The starting design was an 85-residue minibinder, two helices joined by a long acidic loop, set against the regulatory protein RecX from an unclassified Pseudactinotalea. Nothing here was measured: every structure and outcome came from computational prediction.

Target sequence: MTARDVPEPIVTELLDRFEQVGLIDDAEYAAMLVRTRYRERGLARPALAQELRRKGITGPPADAALDQIDSGDERAAARDLIARRIRSMGEVEPAKRRQRLYALLARRGYAAAVAVSVVDEALAAEGLNRY

Starting design: SEENEREELERELRRFMRVFREMMEYYEEDRRNAEEGGEEEEEEEDDDDDNDDDDDRANDEEYLEAFLESLFAEIQELRRRLRRQ

This is the structural model for those sequences.
């Protein structure tokens, strides 16, 4: 058997081994995790911080990894998520539309102030239909 | 003016209270559906929401509760600012 045909769990095992022998320290691991989860799932800082805590990474290494996420980029990511969901949402009662859009951002760890601002902005733009 | 600031704070307070009520209803429906063994969110998710986020269903409830707490904190802060007016 060769490593070239090994499933993804073996890749994960190799990364764990690299960390244990010091080839990947906590800061490098945290940075990779944050970029991956942010890029793949659009998670906000609180959710990313929680994932790092579950991996036992806190303090300066976690802070440095989370600093890769700019606050403006976080709001832009939320806008992208909302825009995509609105396109796929179909006909839904207005109150249910708001609930689902808020829930989408809540599930990704966005704070209420950000979520309310982004969702209301998107729904207002849809209703005005200018430009 | 101070009257305009107060009116803006009152408008924001009503806005956040509306969202809080709506999300409380959402949370209660979500819990009721989970107790019946079904997760019928009726979210026709787009492609980036395919299935990996649903693996954290326990985290889902935690995030919703944290969101409600965040809403409540915003409401309490707005009430404090209005009282100082």
């Amino acid at each position: 058997m060769t490593a070239r045909d090994v499933p993804e769990p073996i890749v994960t095992e190799l990364l764990d081994r690299f960390e244990q022998v010091g080839l990947i320290d906590d800061a490098e691991y945290a940075a990779m995790l944050v970029r991956t989860r942010y890029r793949e799932r659009g998670l906000a800082r609180p959710a990313l911080a929680q994932e790092l805590r579950r991996k036992g990474i806190t303090g300066p290494p976690a802070d440095a990894a989370l600093d890769q996420i700019d606050s403006g980029d976080e709001r832009a990511a939320a806008r992208d998520l909302i825009a995509r969901r609105i396109r796929s949402m179909g006909e839904v009662e207005p109150a249910k539309r708001r609930q689902r859009l808020y829930a989408l951002l809540a599930r990704r760890g966005y704070a209420a102030a950000v979520a309310v601002s982004v969702v209301d902005e998107a729904l207002a733009a849809e209703g005005l239909n200018r430009y | 003016s101070e009257e305009n600031e107060r009116e803006e704070l009152e408008r924001e307070l009503r806005r956040f209270m509306r969202v809080f009520r709506e999300m409380m209803e959402y949370y209660e429906e979500d819990r009721r559906n989970a107790e019946e063994g079904g997760e019928e969110e009726e979210e026709e998710e787009d492609d980036d929401d395919d299935n990996d986020d649903d693996d954290d269903r326990a985290n889902d409830e935690e995030y919703l509760e944290a969101f409600l707490e965040s809403l409540f904190a915003e409401i309490q802060e707005l009430r404090r600012r209005l009282r100082r007016q």

On the binder's first helix, Phe16, Val19, Met23 and Tyr26 covered a target surface formed by Gln99, Tyr102, Ala103, Ala113 and Val116. Salt bridges flanked them, from binder Arg15 and Arg18 to target Asp120, and from binder Glu22 and Glu29 to target Arg98 and Lys96, respectively. On the second helix, binder Asp60 and Tyr63 met target Arg107, while binder Phe67, Ser70 and Leu71 gathered around target Ala112. Each variant was built on the best design so far, the incumbent, and compared with it.

## Variant 1: D60N/L71Q

Scoring D60N/L71Q suggested much poorer predicted binding. Binder Asp60 had formed a salt bridge with target Arg107, and binder Leu71 had rested on target Ala112. One replacement removed a charge and the other made a hydrophobic side chain polar, but no reliable pose emerged and their effects could not be separated.

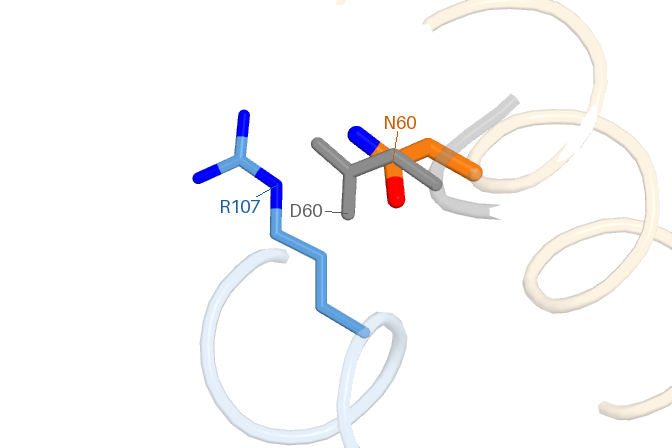
D60N overlaid on the earlier pose, with the old side chain gray, the new one orange and target Arg107 blue. Dashes in these pictures mark polar contacts in a single prediction; the text counts only contacts that most of the models share.

## Variant 2: E25D/E45R/D48R/S70H

It seemed that E25D/E45R/D48R/S70H left predicted affinity lower. Binder Ser70 had hydrogen-bonded to the backbone of target Ala112, whereas the other three positions had made little or no contact. The variant could not be placed with confidence; histidine may have been too bulky, or the new arginines unsuited to an arginine-rich target.

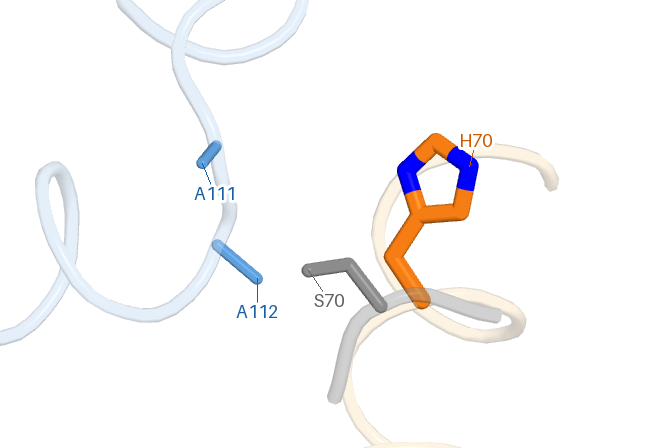
S70H beside target Ala111 and Ala112.

## Variant 3: E41S/D49E/D53S/Y63E

The verdict on E41S/D49E/D53S/Y63E was a large predicted loss. The three loop positions had hardly engaged the target, but binder Tyr63 had lain against target Ala47, Gln50 and Arg107, with a hydrogen bond to Gln50. Trading that ring for a charged side chain was the likeliest cause, though there was no dependable pose to confirm it.

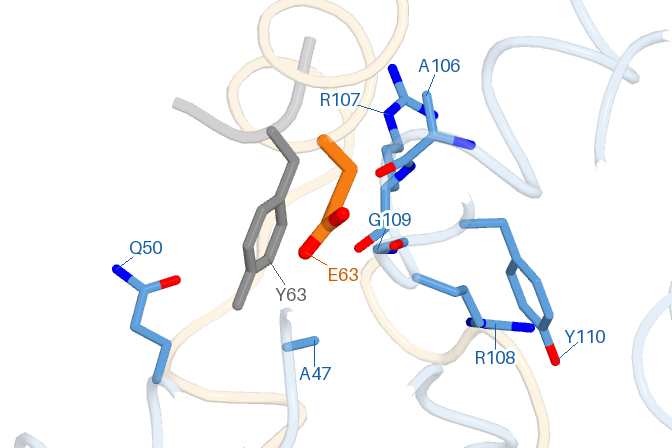
Y63E overlaid on the earlier pose, near target Ala47, Gln50 and Arg107.

## Variant 4: M17Q/E22I/M23I/D49P

Modelling M17Q/E22I/M23I/D49P pointed to poorer binding. Binder Ile22 packed against target Gln99 and Tyr102 but gave up the glutamate's bridge to Arg98 and backbone hydrogen bond to Gln99. Binder Met23 had reached target Gln99, Tyr102 and Ala103; the shorter, branched isoleucine kept only Tyr102. The pose shifted and binder Leu64 and Phe67 lost contacts too, so thinner packing was a plausible cause. Binder positions 17 and 49 stayed outside the interface.

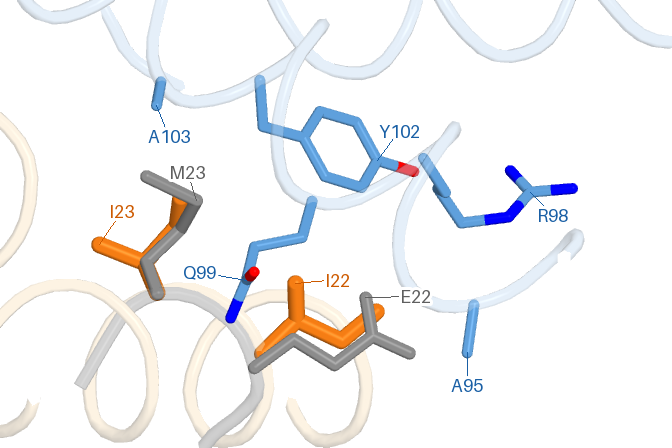
E22I and M23I with target Arg98, Gln99, Tyr102 and Ala103.

## Variant 5: D53T/Y63E

D53T/Y63E appeared to leave computed affinity far lower. Again no trustworthy pose formed. Binder Asp53 had only grazed target Arg108, so suspicion returned to binder Glu63, probably a poor substitute for tyrosine's broad packing surface even with a target arginine nearby.

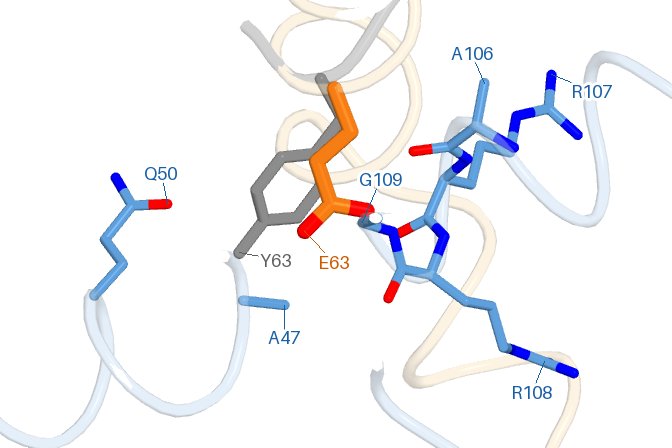
Y63E placed on the earlier pose, among target Ala47, Gln50, Ala106 and Arg107.

## Variant 6: E41A/D53Y

For E41A/D53Y, the predicted verdict was neutral. Binder position 41 had no lasting contact before or after, and position 53 exchanged a faint touch on target Arg108 for one on target Glu51. These two loop charges looked dispensable, and the starting design remained the incumbent.

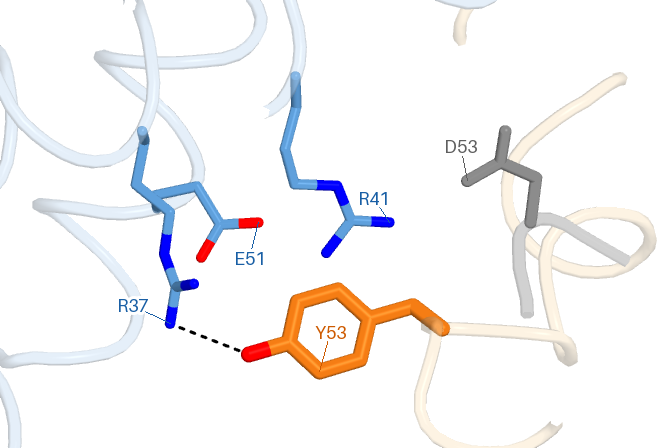
D53Y near target Arg37, Arg41 and Glu51, with the old binder overlaid on the new pose.

## Variant 7: M23F/D48Q/D53E/F67V

Scoring M23F/D48Q/D53E/F67V suggested far weaker predicted binding. Binder Phe67 had spanned target Tyr102, Ala106, Ala111, Ala112 and Ala115, a patch whose small alanines left room for a ring. Valine may have underfilled it, and a rigid phenylalanine may have fitted poorly in place of binder Met23. The two loop positions had contributed little contact. Without a credible pose, the blame stayed shared.

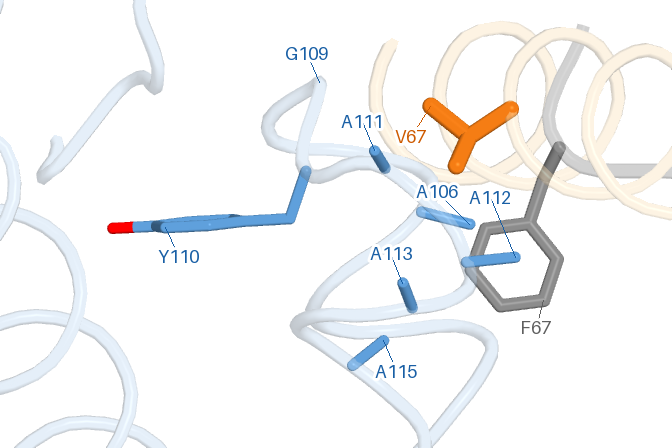
F67V overlaid on the earlier pose, facing target Ala106, Ala111, Ala112 and Ala115.

## Variant 8: D30Q/D52Y

It seemed that D30Q/D52Y left predicted affinity higher, and this variant became the incumbent. Binder position 30 made no stable contact in either form. Binder Asp52 had brushed target Arg41, and the tyrosine brushed target Arg107 and Arg108 instead, while binder Phe67 slipped off target Ala111. These contacts did not explain the gain.

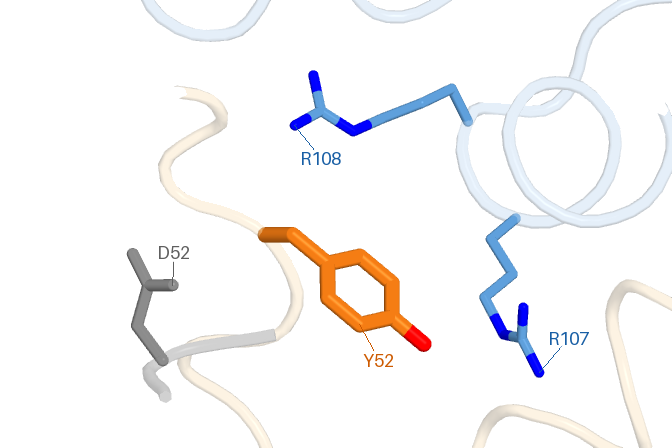
D52Y near target Arg107 and Arg108, with the old binder overlaid on the new pose.

## Variant 9: Y26Q/D60Q/E62W/F67W

The verdict on Y26Q/D60Q/E62W/F67W was a large computed loss. Binder Tyr26 had covered target Gln99 and Ala103, binder Asp60 had met target Arg107, and binder Glu62 had skimmed target Gln50. Tryptophan may have been too large for the alanine patch under binder Phe67, but four replacements and an unresolved pose left that a guess.

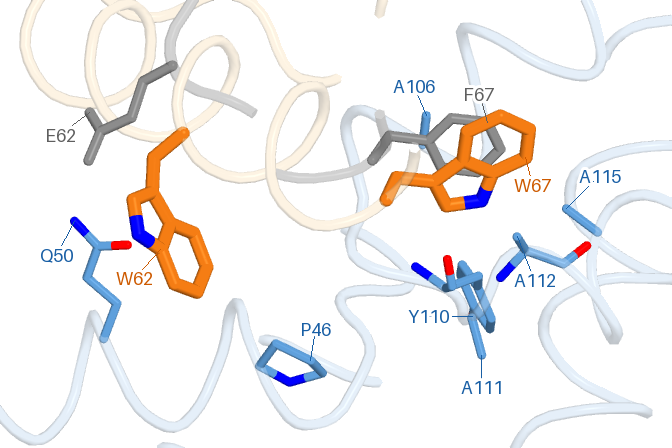
F67W and E62W with target Pro46, Gln50, Ala106, Ala112 and Ala115.

## Variant 10: V19I/E22N

Modelling V19I/E22N indicated poorer binding. Binder Ile19 kept valine's contacts with target Tyr102 and Val116. Binder Asn22 retained the backbone hydrogen bond to target Gln99 but, being neutral, lost the bridge to Arg98. The binder also moved, taking its Arg15 off target Val116 and its Phe16 off target Ala113. Either the lost charge or the added bulk could have been responsible.

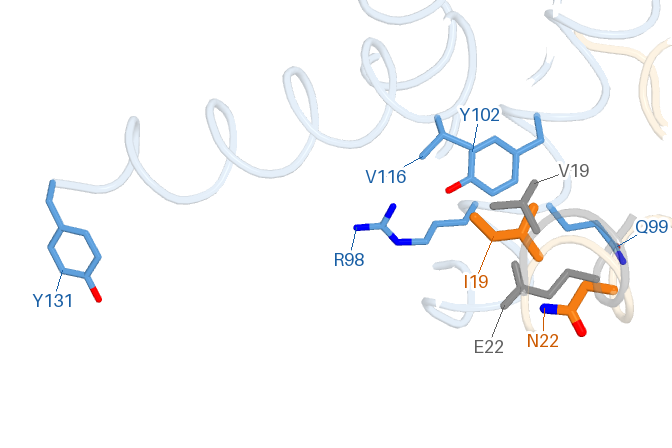
V19I and E22N with target Arg98, Gln99, Tyr102 and Val116.

## Variant 11: E22Y/E74A

E22Y/E74A appeared to leave expected affinity much lower. Binder Glu74 had scarcely reached target Ala113, so the more obvious change was a large ring replacing binder Glu22, the partner of target Arg98. With no convincing pose, neither replacement could be cleared.

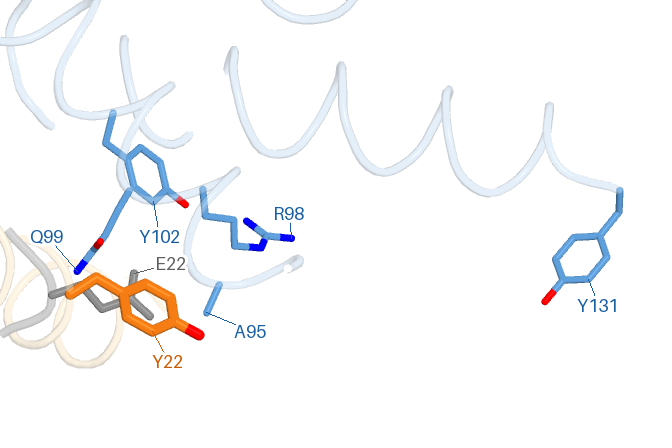
E22Y beside target Arg98, Gln99 and Tyr102.

## Variant 12: R57F/E74S

For R57F/E74S, the verdict was a large predicted loss. Binder position 57 lost a marginal contact with target Arg107, binder position 74 still just reached target Ala113, and the bridge from binder Arg18 to target Asp120 disappeared. Such modest changes did not account for the size of the drop.

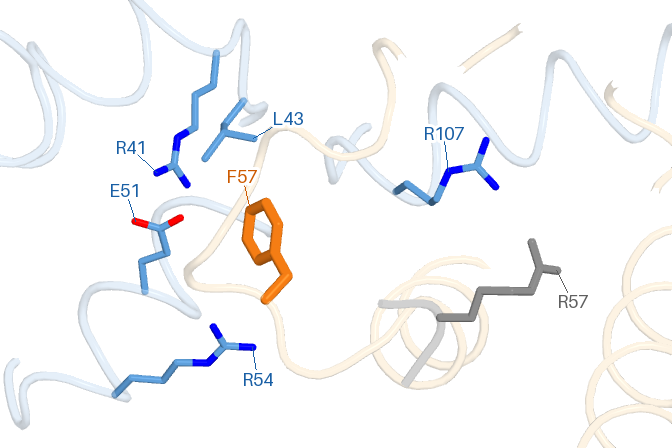
R57F near target Glu51, Arg54 and Arg107, with the old binder overlaid on the new pose.

## Variant 13: R15I/E22T

Scoring R15I/E22T suggested weaker predicted binding. Binder Arg15 had leaned on target Val116 and paired with Asp120, whereas isoleucine only grazed Val116. Binder Thr22 packed against target Gln99 and kept the backbone hydrogen bond, but lost Arg98. In the shifted pose, binder Arg18 also left target Asp120, and binder Phe67 exchanged target Tyr102 for Ala111. Losing these charge pairs together probably hurt.

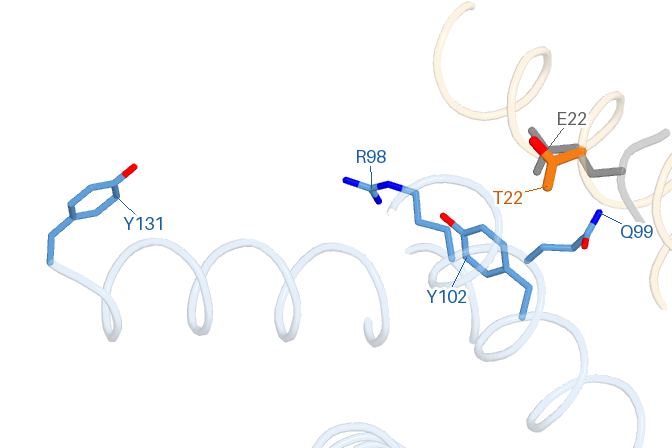
E22T beside target Arg98, Gln99 and Tyr102.

## Variant 14: E25L/D46A/D50Q/S70N

It seemed that E25L/D46A/D50Q/S70N left modelled affinity lower. Binder Ala46 could not keep aspartate's bridge to target Arg85, and binder positions 25 and 50 lost faint contacts. Binder Asn70 still bonded to the backbone of target Ala112 but no longer nestled against it. The pose moved, breaking the bridges from binder Arg18 and Glu29 while adding one from binder Asp56 to target Arg41. No single cause stood out.

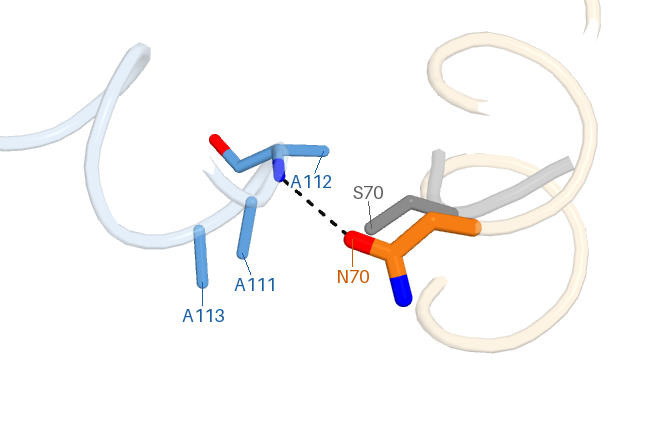
S70N beside target Ala111, Ala112 and Ala113, with the old binder overlaid on the new pose.

## Variant 15: M24K/Y26V/D50E/N59E

The computed verdict on M24K/Y26V/D50E/N59E was neutral, so the incumbent stayed. Binder Val26 lost most of tyrosine's packing on target Gln99 and Ala103, and the bridges from binder Arg18 and Glu22 broke as the pose shifted. New ones, from binder Glu59 to target Arg107 and binder Asp47 to target Arg100, may have compensated. Binder positions 24 and 50 made little or no contact.

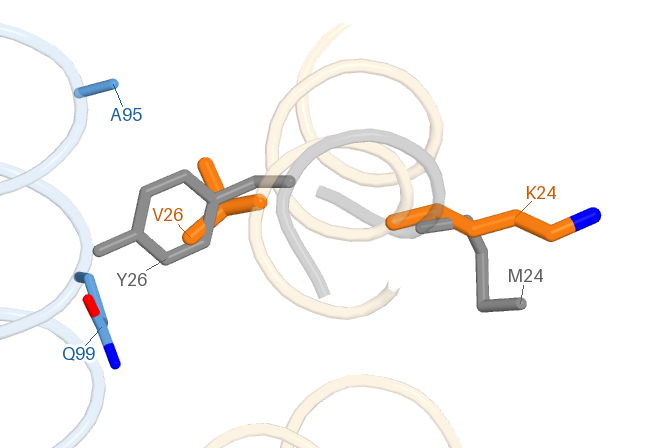
Y26V and M24K with target Ala95 and Gln99, the old binder overlaid on the new pose.

## Variant 16: E22I/E43D/E44L/Y63M

Modelling E22I/E43D/E44L/Y63M suggested better binding, and all four replacements were carried forward. In the previous incumbent, binder Tyr63 had packed only against target Arg107; flexible, nonpolar methionine also reached Pro46, Ala47 and Gln50. Binder Ile22 traded the bridge to target Arg98 for packing on Gln99 and Tyr102, this time keeping the backbone hydrogen bond. Binder position 43 switched its bridge from target Arg85 to Arg100, while binder Leu44 stayed unengaged.

Broader packing plausibly outweighed the losses, which included binder Arg18's bridge and binder Phe67's contact with target Tyr102. No replacement earned sole credit, and E22I had also appeared in the poorer variant 4.

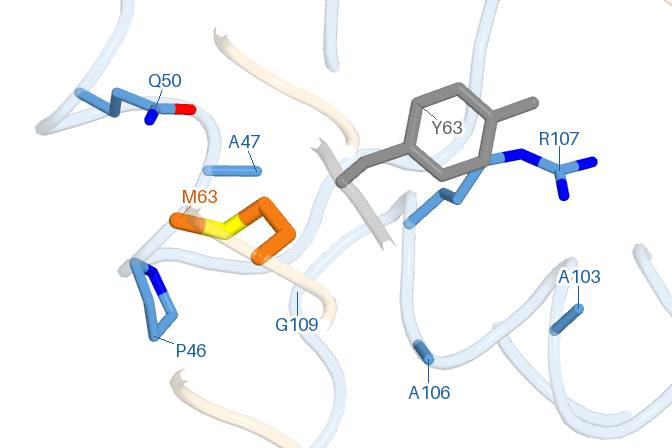
Y63M among target Pro46, Ala47, Gln50 and Arg107.

## Variant 17: N59A/D60N

N59A/D60N appeared to leave predicted affinity about where it was, and was not kept. Binder Asn59 had touched target Gln50 and hydrogen-bonded to Arg54; alanine made only a backbone hydrogen bond to Gln50. Binder Asn60 stayed against target Arg107 without the salt bridge. That tolerance hinted that L71Q had driven the loss in variant 1, although the background had since changed.

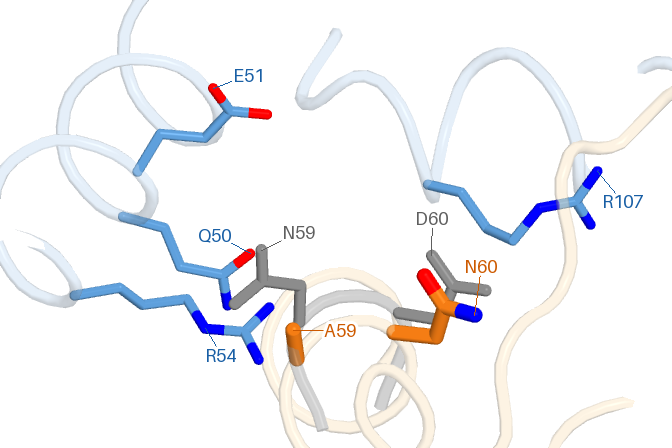
N59A and D60N with target Gln50, Arg54 and Arg107.

## The resulting design

The best design was variant 16, carrying E22I/D30Q/E43D/E44L/D52Y/Y63M. It was predicted to be far better than the start, with a confidently modelled interface.

Final sequence: SEENEREELERELRRFMRVFRIMMEYYEEQRRNAEEGGEEEEDLEDDDDDNYDDDDRANDEEMLEAFLESLFAEIQELRRRLRRQ

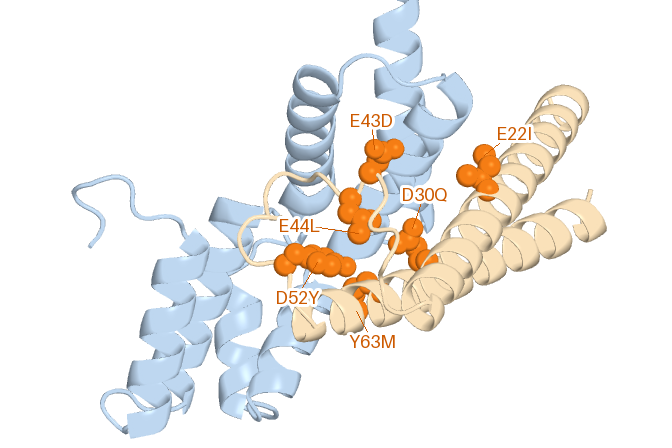
The final complex, with the target pale blue, the binder pale orange and side chains that differ from the start as orange spheres.

The predictions favored a largely hydrophobic face across both binder helices. On the first, Phe16, Val19, Ile22, Met23 and Tyr26 covered the target surface from Gln99 to Val116. On the second, Met63 fitted between target Pro46 and Arg107, Phe67 and Leu71 covered the alanine patch, and a small Ser70 bonded to the backbone of target Ala112. Around this face, the preferred design placed binder Arg15 against target Asp120, and binder acids at 43, 46, 48, 60 and 62 against target arginines, though the charge at 60 looked optional.

The predictions argued against glutamate at binder position 63, a much smaller or larger residue at 67, branching or a ring at 23, extra bulk at 70, a polar residue at 71, and giving up salt bridges on the first helix without gaining contacts in return. Because every variant combined replacements, each of these preferences remained an inference.